Nanobody design against a PaaI family thioesterase from Peribacillus tepidiphilus

A tryptophan on a β-strand was the most distinctive residue of the site on this thioesterase, with a helix and several loops making up much of the remaining surface. All structures were computed, and every effect on binding was a call made from how a structure prediction model rated the interface, with nothing measured.

Target sequence: MQKASLQEIQDLLINLPNEDIEIIQNVVKKLVLNKDNKNTYIHKILGLEKEWRNDTLIMRMPITPLSHNTLGAVHGGIIATLLDTTMGTHANSSILPEQATVTVDLQIRYLKVANGKELTCKSRIIQKGKNIVVTEGKVLKEDGKVCAIATGSFFIIPKK

Starting nanobody: QVQLQESGGGLVQAGGSLRLSCAASGSLDNIVSMGWYRQAPGKEREFVATITIGRFTIYADSVKGRFTISRDNAKNTVYLQMNSLKPEDTAVYYCAVRRLEDTDPDSGKTYWGQGTQVTVSS

This is the structural model for those sequences.
């Protein structure tokens, strides 16, 4: 029952240090704030916000302790997630409503340590083919320095 | 909410030209494409042309080379220039605008105009 499940969660939380509680609190706040939108849990928890430009999709991600690696910078896997989400959404914007895209590949070069308060990912479509969309992406710090670059391919399939 | 106002339909002889317009108003953020579909009597609605936010154009094979889609961002208007019209192009033409507020492709909404009749006489 829900009452027993909530008590189990409370019992687990009692044993956590304040730093862990703050991370959990931030996650819960993001889920509550975004309960009605259809973004993935990863999108919601990472706090991704997007902006459409003509040939560019921009995705902003706040940097929080959830995303840290052991050195206190943004984990390379989180940078990959930011790139895949941005580039994949951009590819999806270039197809018909009755179609979908699936990631075929994502190739990333990590260039600089990703630190600060926020990362910005920019995506551009390199080629729109009949069956494949090819994109490029880059992740920037607030000062404009490039932390990572990527290329990706997305296969076009029918929806259903 | 997106409201669409279509114009430019009518009767034309085979080989003639028409230009369709569709003006969008309302919630215009997150529009990722604007385009046209058509439906002839007794047939299913079919894709004609679309122009994406990145300005990629997609055409149905049956209209390539004859139809040109364009958009005026200042007016939030999409146009379909239809040249070398054939009797087979006779249909109700619907403006379609796709809005993608979320990154989930299933969250996308397509808004439809009321349609404008195009009739091509032989």
């Amino acid at each position: 029952m829900q009452k027993a499940s909530l008590q189990e969660i409370q019992d687990l939380l009692i044993n956590l240090p304040n730093e862990d509680i703050e991370i959990i609190q931030n996650v819960v706040k993001k889920l509550v704030l975004n309960k009605d939108n259809k973004n993935t849990y990863i999108h919601k928890i990472l706090g991704l916000e997007k902006e459409w430009r003509n040939d560019t999709l921009i995705m902003r991600m706040p940097i929080t302790p959830l995303s840290h690696n052991t050195l206190g910078a943004v984990h390379g896997g989180i940078i990959a997630t930011l790139l895949d989400t941005t580039m994949g959404t951009h590819a999806n914007s270039s197809i018909l409503p009755e179609q979908a895209t699936v990631t075929v590949d994502l190739q990333i070069r990590y260039l600089k340590v990703a630190n600060g308060k926020e990362l910005t990912c920019k995506s551009r479509i390199i080629q729109k083919g009949k069956n494949i969309v090819v994109t490029e992406g880059k992740v920037l710090k607030e000062d404009g320095k490039v932390c990572a670059i990527a290329t990706g391919s997305f296969f076009i399939i029918p929806k259903k | 909410q997106v409201q669409l106002q279509e114009s430019g339909g009518g009767l034309v002889q085979a080989g003639g030209s028409l230009r369709l317009s569709c003006a969008a108003s309302g919630s215009l953020d997150n529009i990722v494409s604007m385009g046209w579909y058509r439906q002839a009597p007794g047939k299913e609605r079919e894709f004609v042309a679309t122009i994406t936010i990145g300005r990629f154009t997609i055409y149905a094979d049956s209209v390539k080379g004859r139809f040109t889609i364009s958009r005026d961002n200042a007016k939030n208007t999409v146009y379909l220039q239809m040249n070398s019209l054939k009797p087979e192009d006779t249909a109700v033409y619907y403006c379609a605008v796709r809005r993608l507020e979320d990154t989930d492709p299933d969250s996308g909404k397509t808004y439809w105009g009321q349609g404008t009749q195009v009739t091509v006489s032989s």

Positions were numbered sequentially along each chain, without an antibody numbering scheme. All mutations were in the binder. Each variant was built on and compared with the template, the best design up to that point, which was initially the starting nanobody.

Variant 1. V to L at position 32, I to H at 58 and T to Y at 103 made binding far less likely, by the model. No reliable pose emerged. In the template, V32 had packed on target W52 and S93, I58 on target L96, and T103 had hydrogen-bonded to target N39. Larger side chains may have crowded these spots.

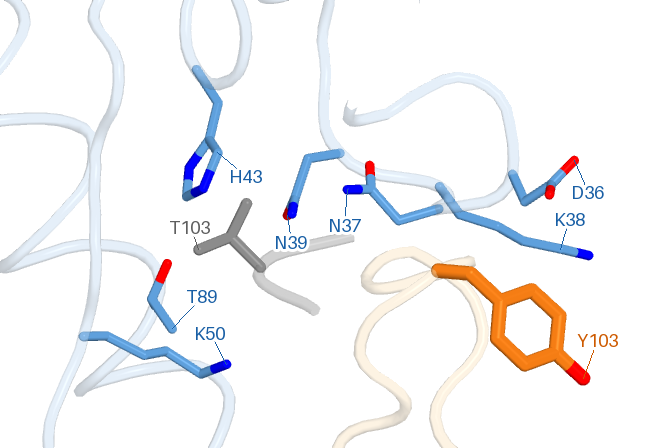
T to Y at 103 near target N39, H43 and T89, overlaid on the template's pose, with the old side chain gray, the new one orange and target residues blue. These views use one predicted model apiece and draw its polar contacts as dashes; the text goes by what most predictions agree on, which may be fewer bonds.

Variant 2. With N to G at position 30, I to R at 53 and R to P at 55, predicted affinity was higher, and this became the template. G30 gave up a hydrogen bond to target W52, and P55 only grazed target D55. R53 kept the packing on W52 and added a hydrogen bond to the backbone of target N54, plausibly because arginine offers both a long hydrocarbon stem and a polar tip. Binder G54 also gained a backbone hydrogen bond to target D55.

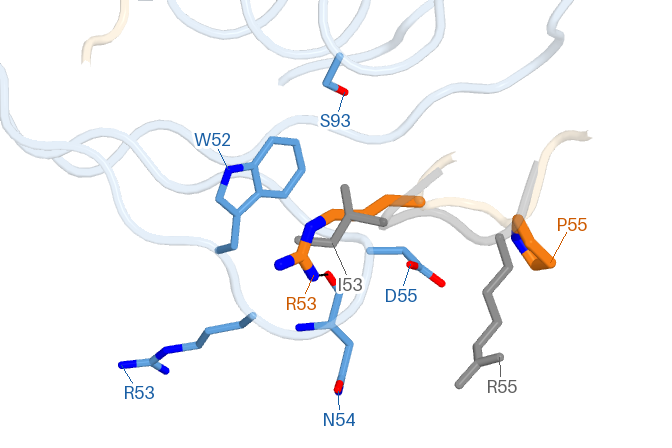
I to R at 53 and R to P at 55, with target W52, N54 and D55.

Variant 3. V to H at position 32 and D to T at 102 left predicted affinity much lower. The model could not place the binder confidently. Histidine may have suited V32's nonpolar contact with target W52 poorly, and D102 had hydrogen-bonded to the backbone of target K38.

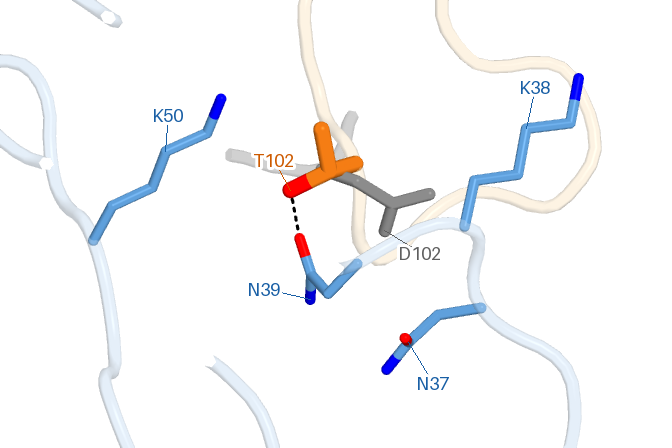
D to T at 102, with target K38, N39 and K50.

Variant 4. The variant with T to N at position 52, I to S at 58 and E to W at 101 was far less likely to bind, by the model. Its pose was uncertain. T52 had rested on target S94, and E101's backbone had bonded to target K50. Serine was probably too small to replace I58's packing on target L96.

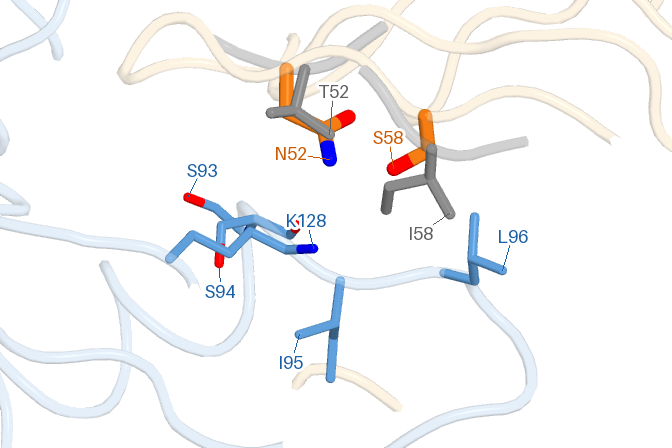
I to S at 58 and T to N at 52, with target S94 and L96.

Variant 5. T to A at position 52, R to P at 53 and D to N at 104 sharply lowered predicted affinity. No dependable pose was found. Proline could not supply R53's side-chain hydrogen bond, and alanine offered target S94 less surface than threonine. D104 had only brushed target K38.

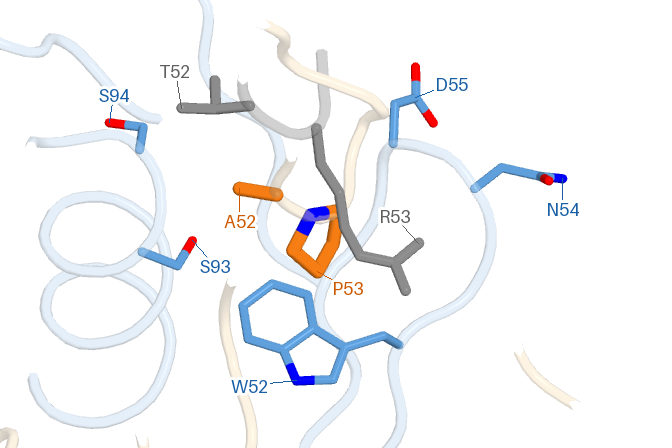
R to P at 53 and T to A at 52, with target W52, N54 and S94.

Variant 6. After G to N at position 54, L to I at 100 and T to V at 110, the design was more likely to bind, by the model, and became the template. V110 packed on target P97, which threonine had hardly reached, and binder F56 gained packing on target S94. I100 stayed on target S93. Backbone hydrogen bonds from position 54 to target D55 and from 100 to target K50 were lost, so better packing may have outweighed them.

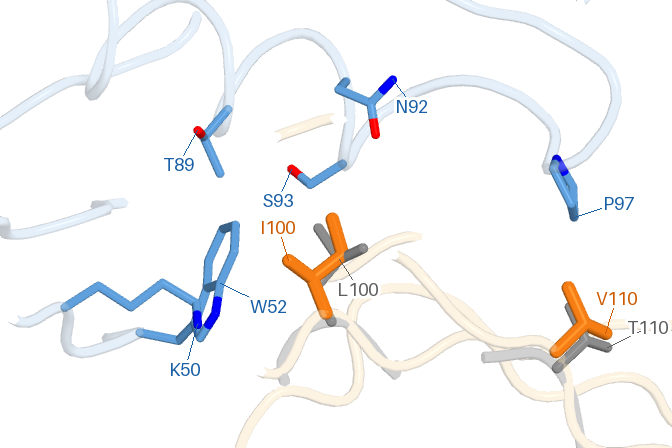
L to I at 100 and T to V at 110, with target K50, S93 and P97.

Variant 7. Predicted affinity was lower with V to I at position 32, R to I at 53 and T to S at 103, so the template stayed. I32 kept target S93 but lost target W52, although I53 still packed there. The backbones of binder 103 and D104 no longer bonded to target N39, and I100 left S93. New contacts with target K38, S94 and I95 apparently did not compensate.

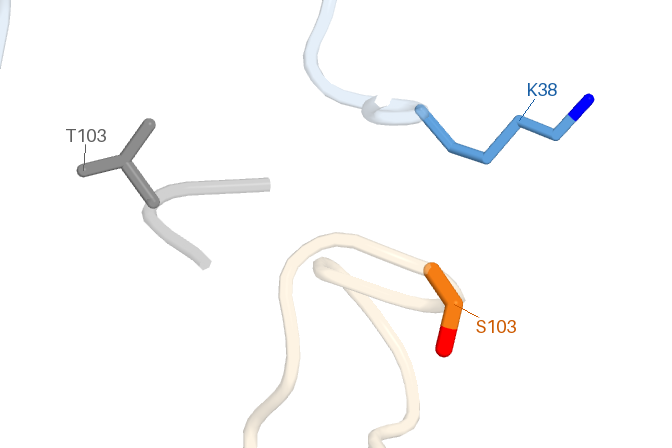
T to S at 103 beside target K38, with the template overlaid on the variant's pose.

Variant 8. R to K at position 98, I to L at 100 and D to E at 106 made the design far less likely to bind, by the model. K98 reproduced arginine's hydrogen bonds to target N92 and its packing on target P97. L100 stayed on target S93, and E106 added a backbone hydrogen bond to N92. The contacts did not explain the drop.

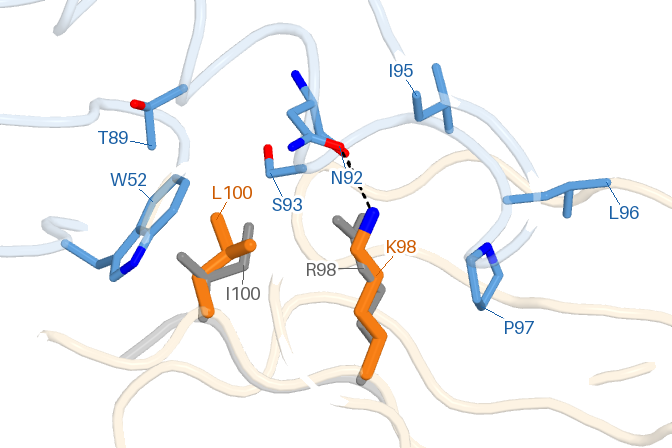
R to K at 98 and I to L at 100, with target N92, S93 and P97.

Variant 9. T to S at position 103 and V to E at 110 gave lower predicted affinity. S103 lost the backbone hydrogen bond to target N39. E110 still packed on target P97 but brought a negative charge close to target E98, on which binder Y37 no longer packed. Repulsion between the glutamates was a plausible cause.

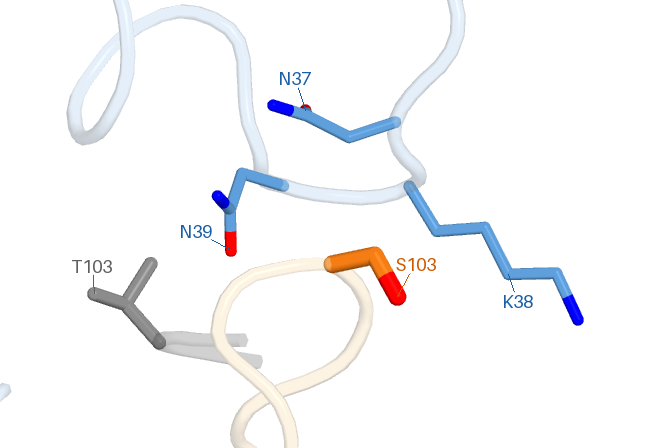
T to S at 103 near target N37, K38 and N39, with the template overlaid on the variant's pose.

Variant 10. With T to Y at position 52, D to S at 102 and V to M at 110, predicted affinity fell steeply. The binder had no trustworthy placement. Tyrosine and methionine replaced compact side chains that had packed on target S94 and P97, respectively, and may have fitted less well.

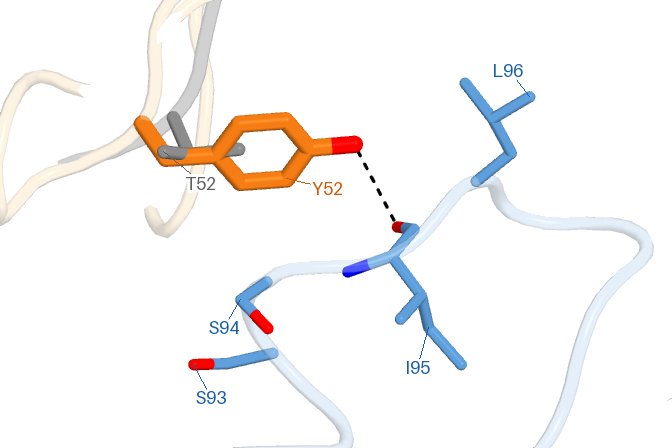
T to Y at 52, with target S93, S94 and L96.

Variant 11. V to Q at position 32, I to T at 58 and T to L at 103 made binding much less likely, by the model. The pose was again unreliable. The nonpolar residues on target W52 and L96 had both become more polar, which may have weakened their packing, while leucine added bulk near target N39.

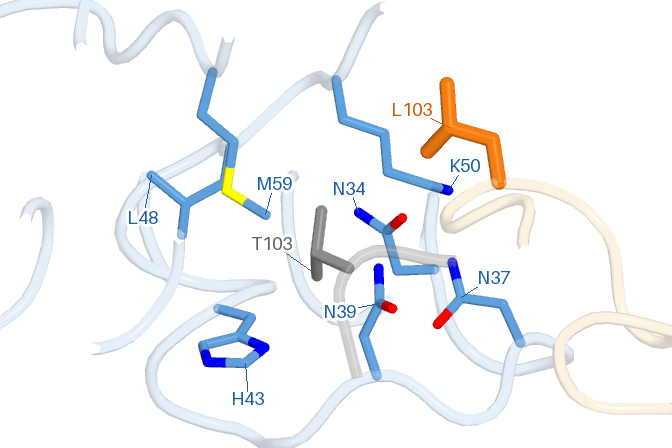
T to L at 103 near target N39, H43 and L48, overlaid on the template's pose.

Variant 12. Predicted affinity was far lower for R to L at position 53, I to E at 100 and D to S at 102. L53 still packed on target W52, and S102 made little contact. E100 formed a salt bridge with target K50 but gave up packing on target S93, and binder D104 lost its backbone bond to target N39. The new charge pair apparently could not offset the losses.

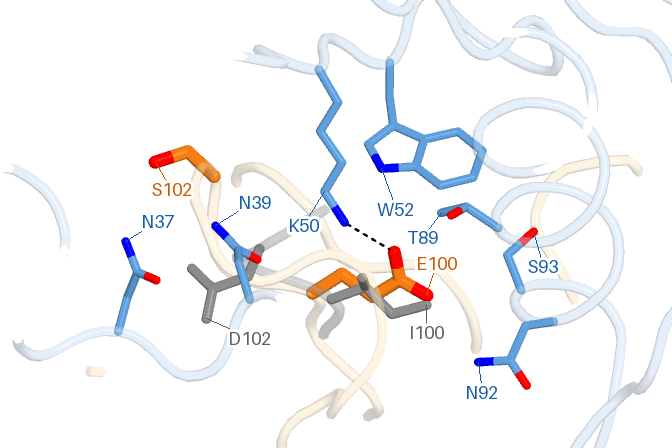
I to E at 100 and D to S at 102, with target N39, K50 and S93.

Variant 13. V to I at position 32, R to I at 53 and R to Y at 98 left the design far less likely to bind, by the model. No confident structure of the complex resulted. Both residues that had packed on target W52 were changed, and a rigid tyrosine probably could not copy R98's hydrogen bonds to target N92.

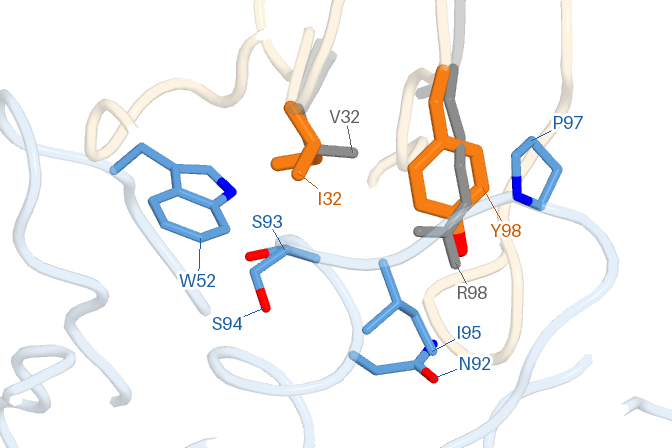
R to Y at 98 and V to I at 32, with target W52, N92 and P97.

Variant 14. R to A at position 98, D to S at 102 and T to R at 103 produced much lower predicted affinity. The model settled on no reliable pose. Alanine lacked R98's reach and hydrogen-bonding groups for target N92, and arginine at 103 may have been too large beside target N39.

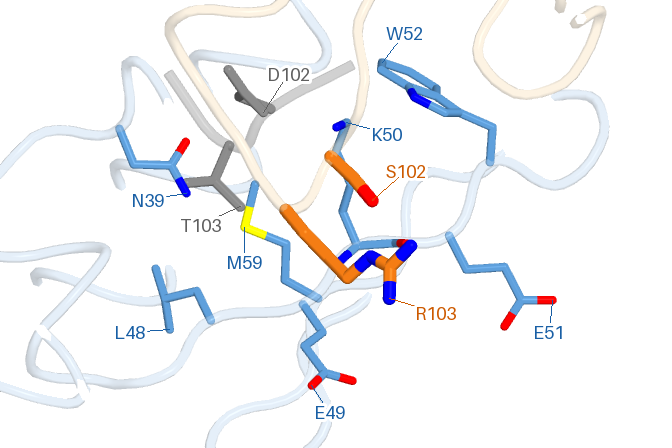
T to R at 103 and D to S at 102 near target N39, E49 and K50, overlaid on the template's pose.

Variant 15. With F to Y at position 56 and D to W at 102, binding was far less likely, by the model. Y56 kept target I125 and K128 but lost target S94. Where aspartate had made only glancing contact, W102 packed on target N39, H43, K50 and M59, and its backbone bonded to target N37. These added contacts left the large drop unexplained.

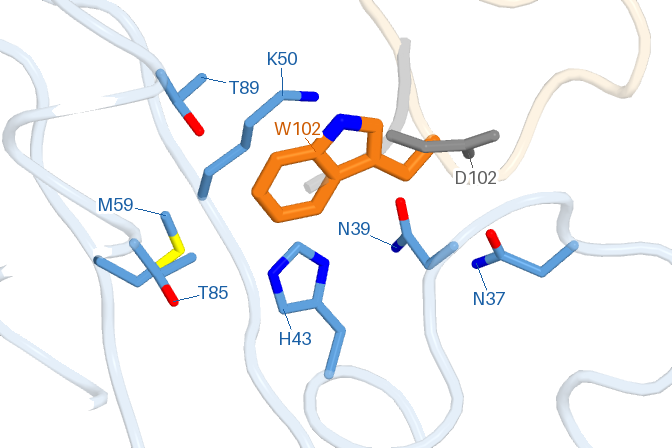
D to W at 102, with target N39, H43, K50 and M59.

Variant 16. R to L at position 53 and D to W at 102 also left predicted affinity far lower. This time the pose was uncertain. Since leucine had kept the packing on target W52 in variant 12, suspicion fell on tryptophan's bulk, though neither mutation was tested alone.

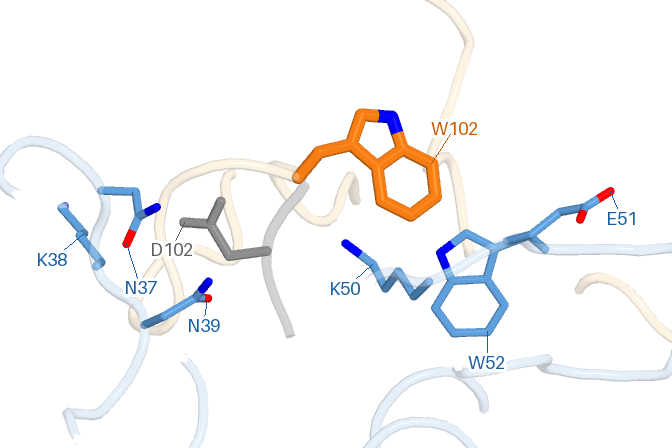
D to W at 102 near target N39, K50 and W52, overlaid on the template's pose.

Variant 17. T to L at position 52 and I to W at 58 made the nanobody much less likely to bind, by the model. It could not be placed with confidence. Both replacements were hydrophobic but larger, suggesting that shape mattered over target S94 and L96.

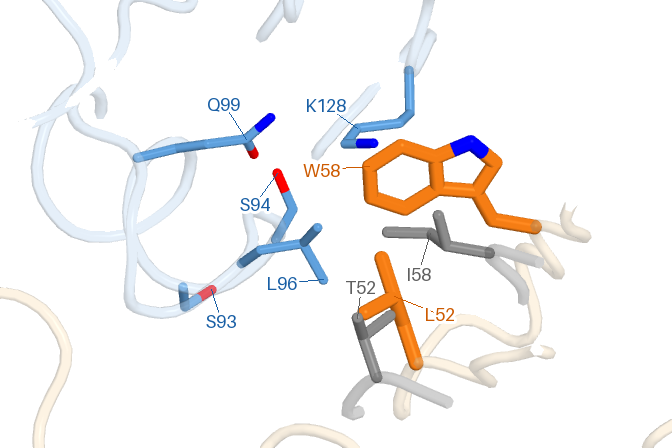
I to W at 58 and T to L at 52, with target S94, L96 and K128.

Variant 18. G to A at position 30 and T to S at 103 gave higher predicted affinity, and this became the template. A30, like glycine, only skimmed target W52. S103 traded the backbone bond to target N39 for one to the backbone of target K38 and packed on target N37, while binder D106 gained packing on target N92. Serine had also appeared in variants 7 and 9, so its effect may have depended on the accompanying mutations.

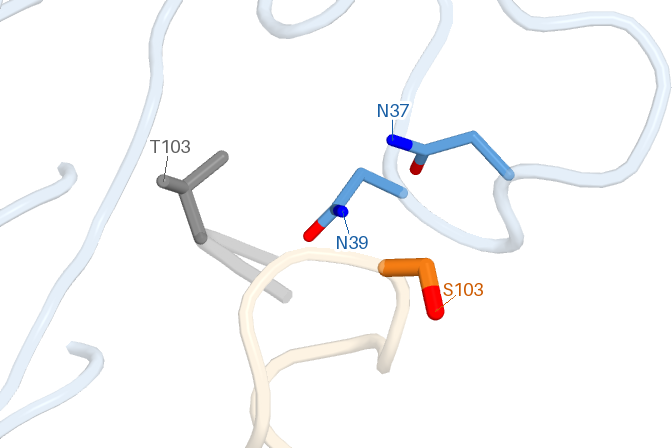
T to S at 103 near target N37 and N39, with the previous template overlaid on the variant's pose.

Variant 18 was the best design overall, with a confidently modelled interface and far higher predicted affinity than the start. It carried A30, R53, N54, P55, I100, S103 and V110.

Final nanobody: QVQLQESGGGLVQAGGSLRLSCAASGSLDAIVSMGWYRQAPGKEREFVATITRNPFTIYADSVKGRFTISRDNAKNTVYLQMNSLKPEDTAVYYCAVRRIEDSDPDSGKVYWGQGTQVTVSS

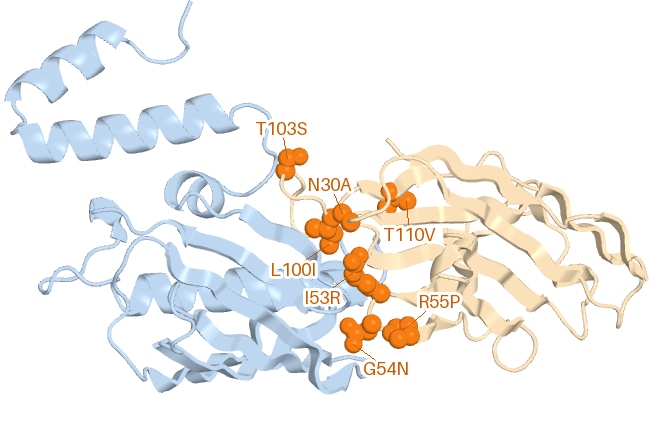
The final complex, with the target pale blue, the binder pale orange and side chains that differ from the start as orange spheres.

The predictions favored covering target W52 with a compact nonpolar V32 and a long R53 that could also hydrogen-bond to the backbone of target N54. In CDR2, they favored a small T52 on target S94, an aromatic F56 against target I125 and K128, and a branched I58 on target L96. Framework F47 and T50 also covered L96, and Y37 hydrogen-bonded to target E98.

In CDR3, they favored arginine at 98 to bond with the target backbone at N92 and I95, and branched nonpolar residues at 100 and 110 to pack on target S93 and P97. The short polar D102, S103 and D104 met target K38, N39 and K50 largely through backbone hydrogen bonds.

The predictions argued against bulk at 102 or 103, acidic residues at 100 or 110, and replacing V32, T52, I58 or R98. Because mutations always came in groups, each of these preferences remained an inference.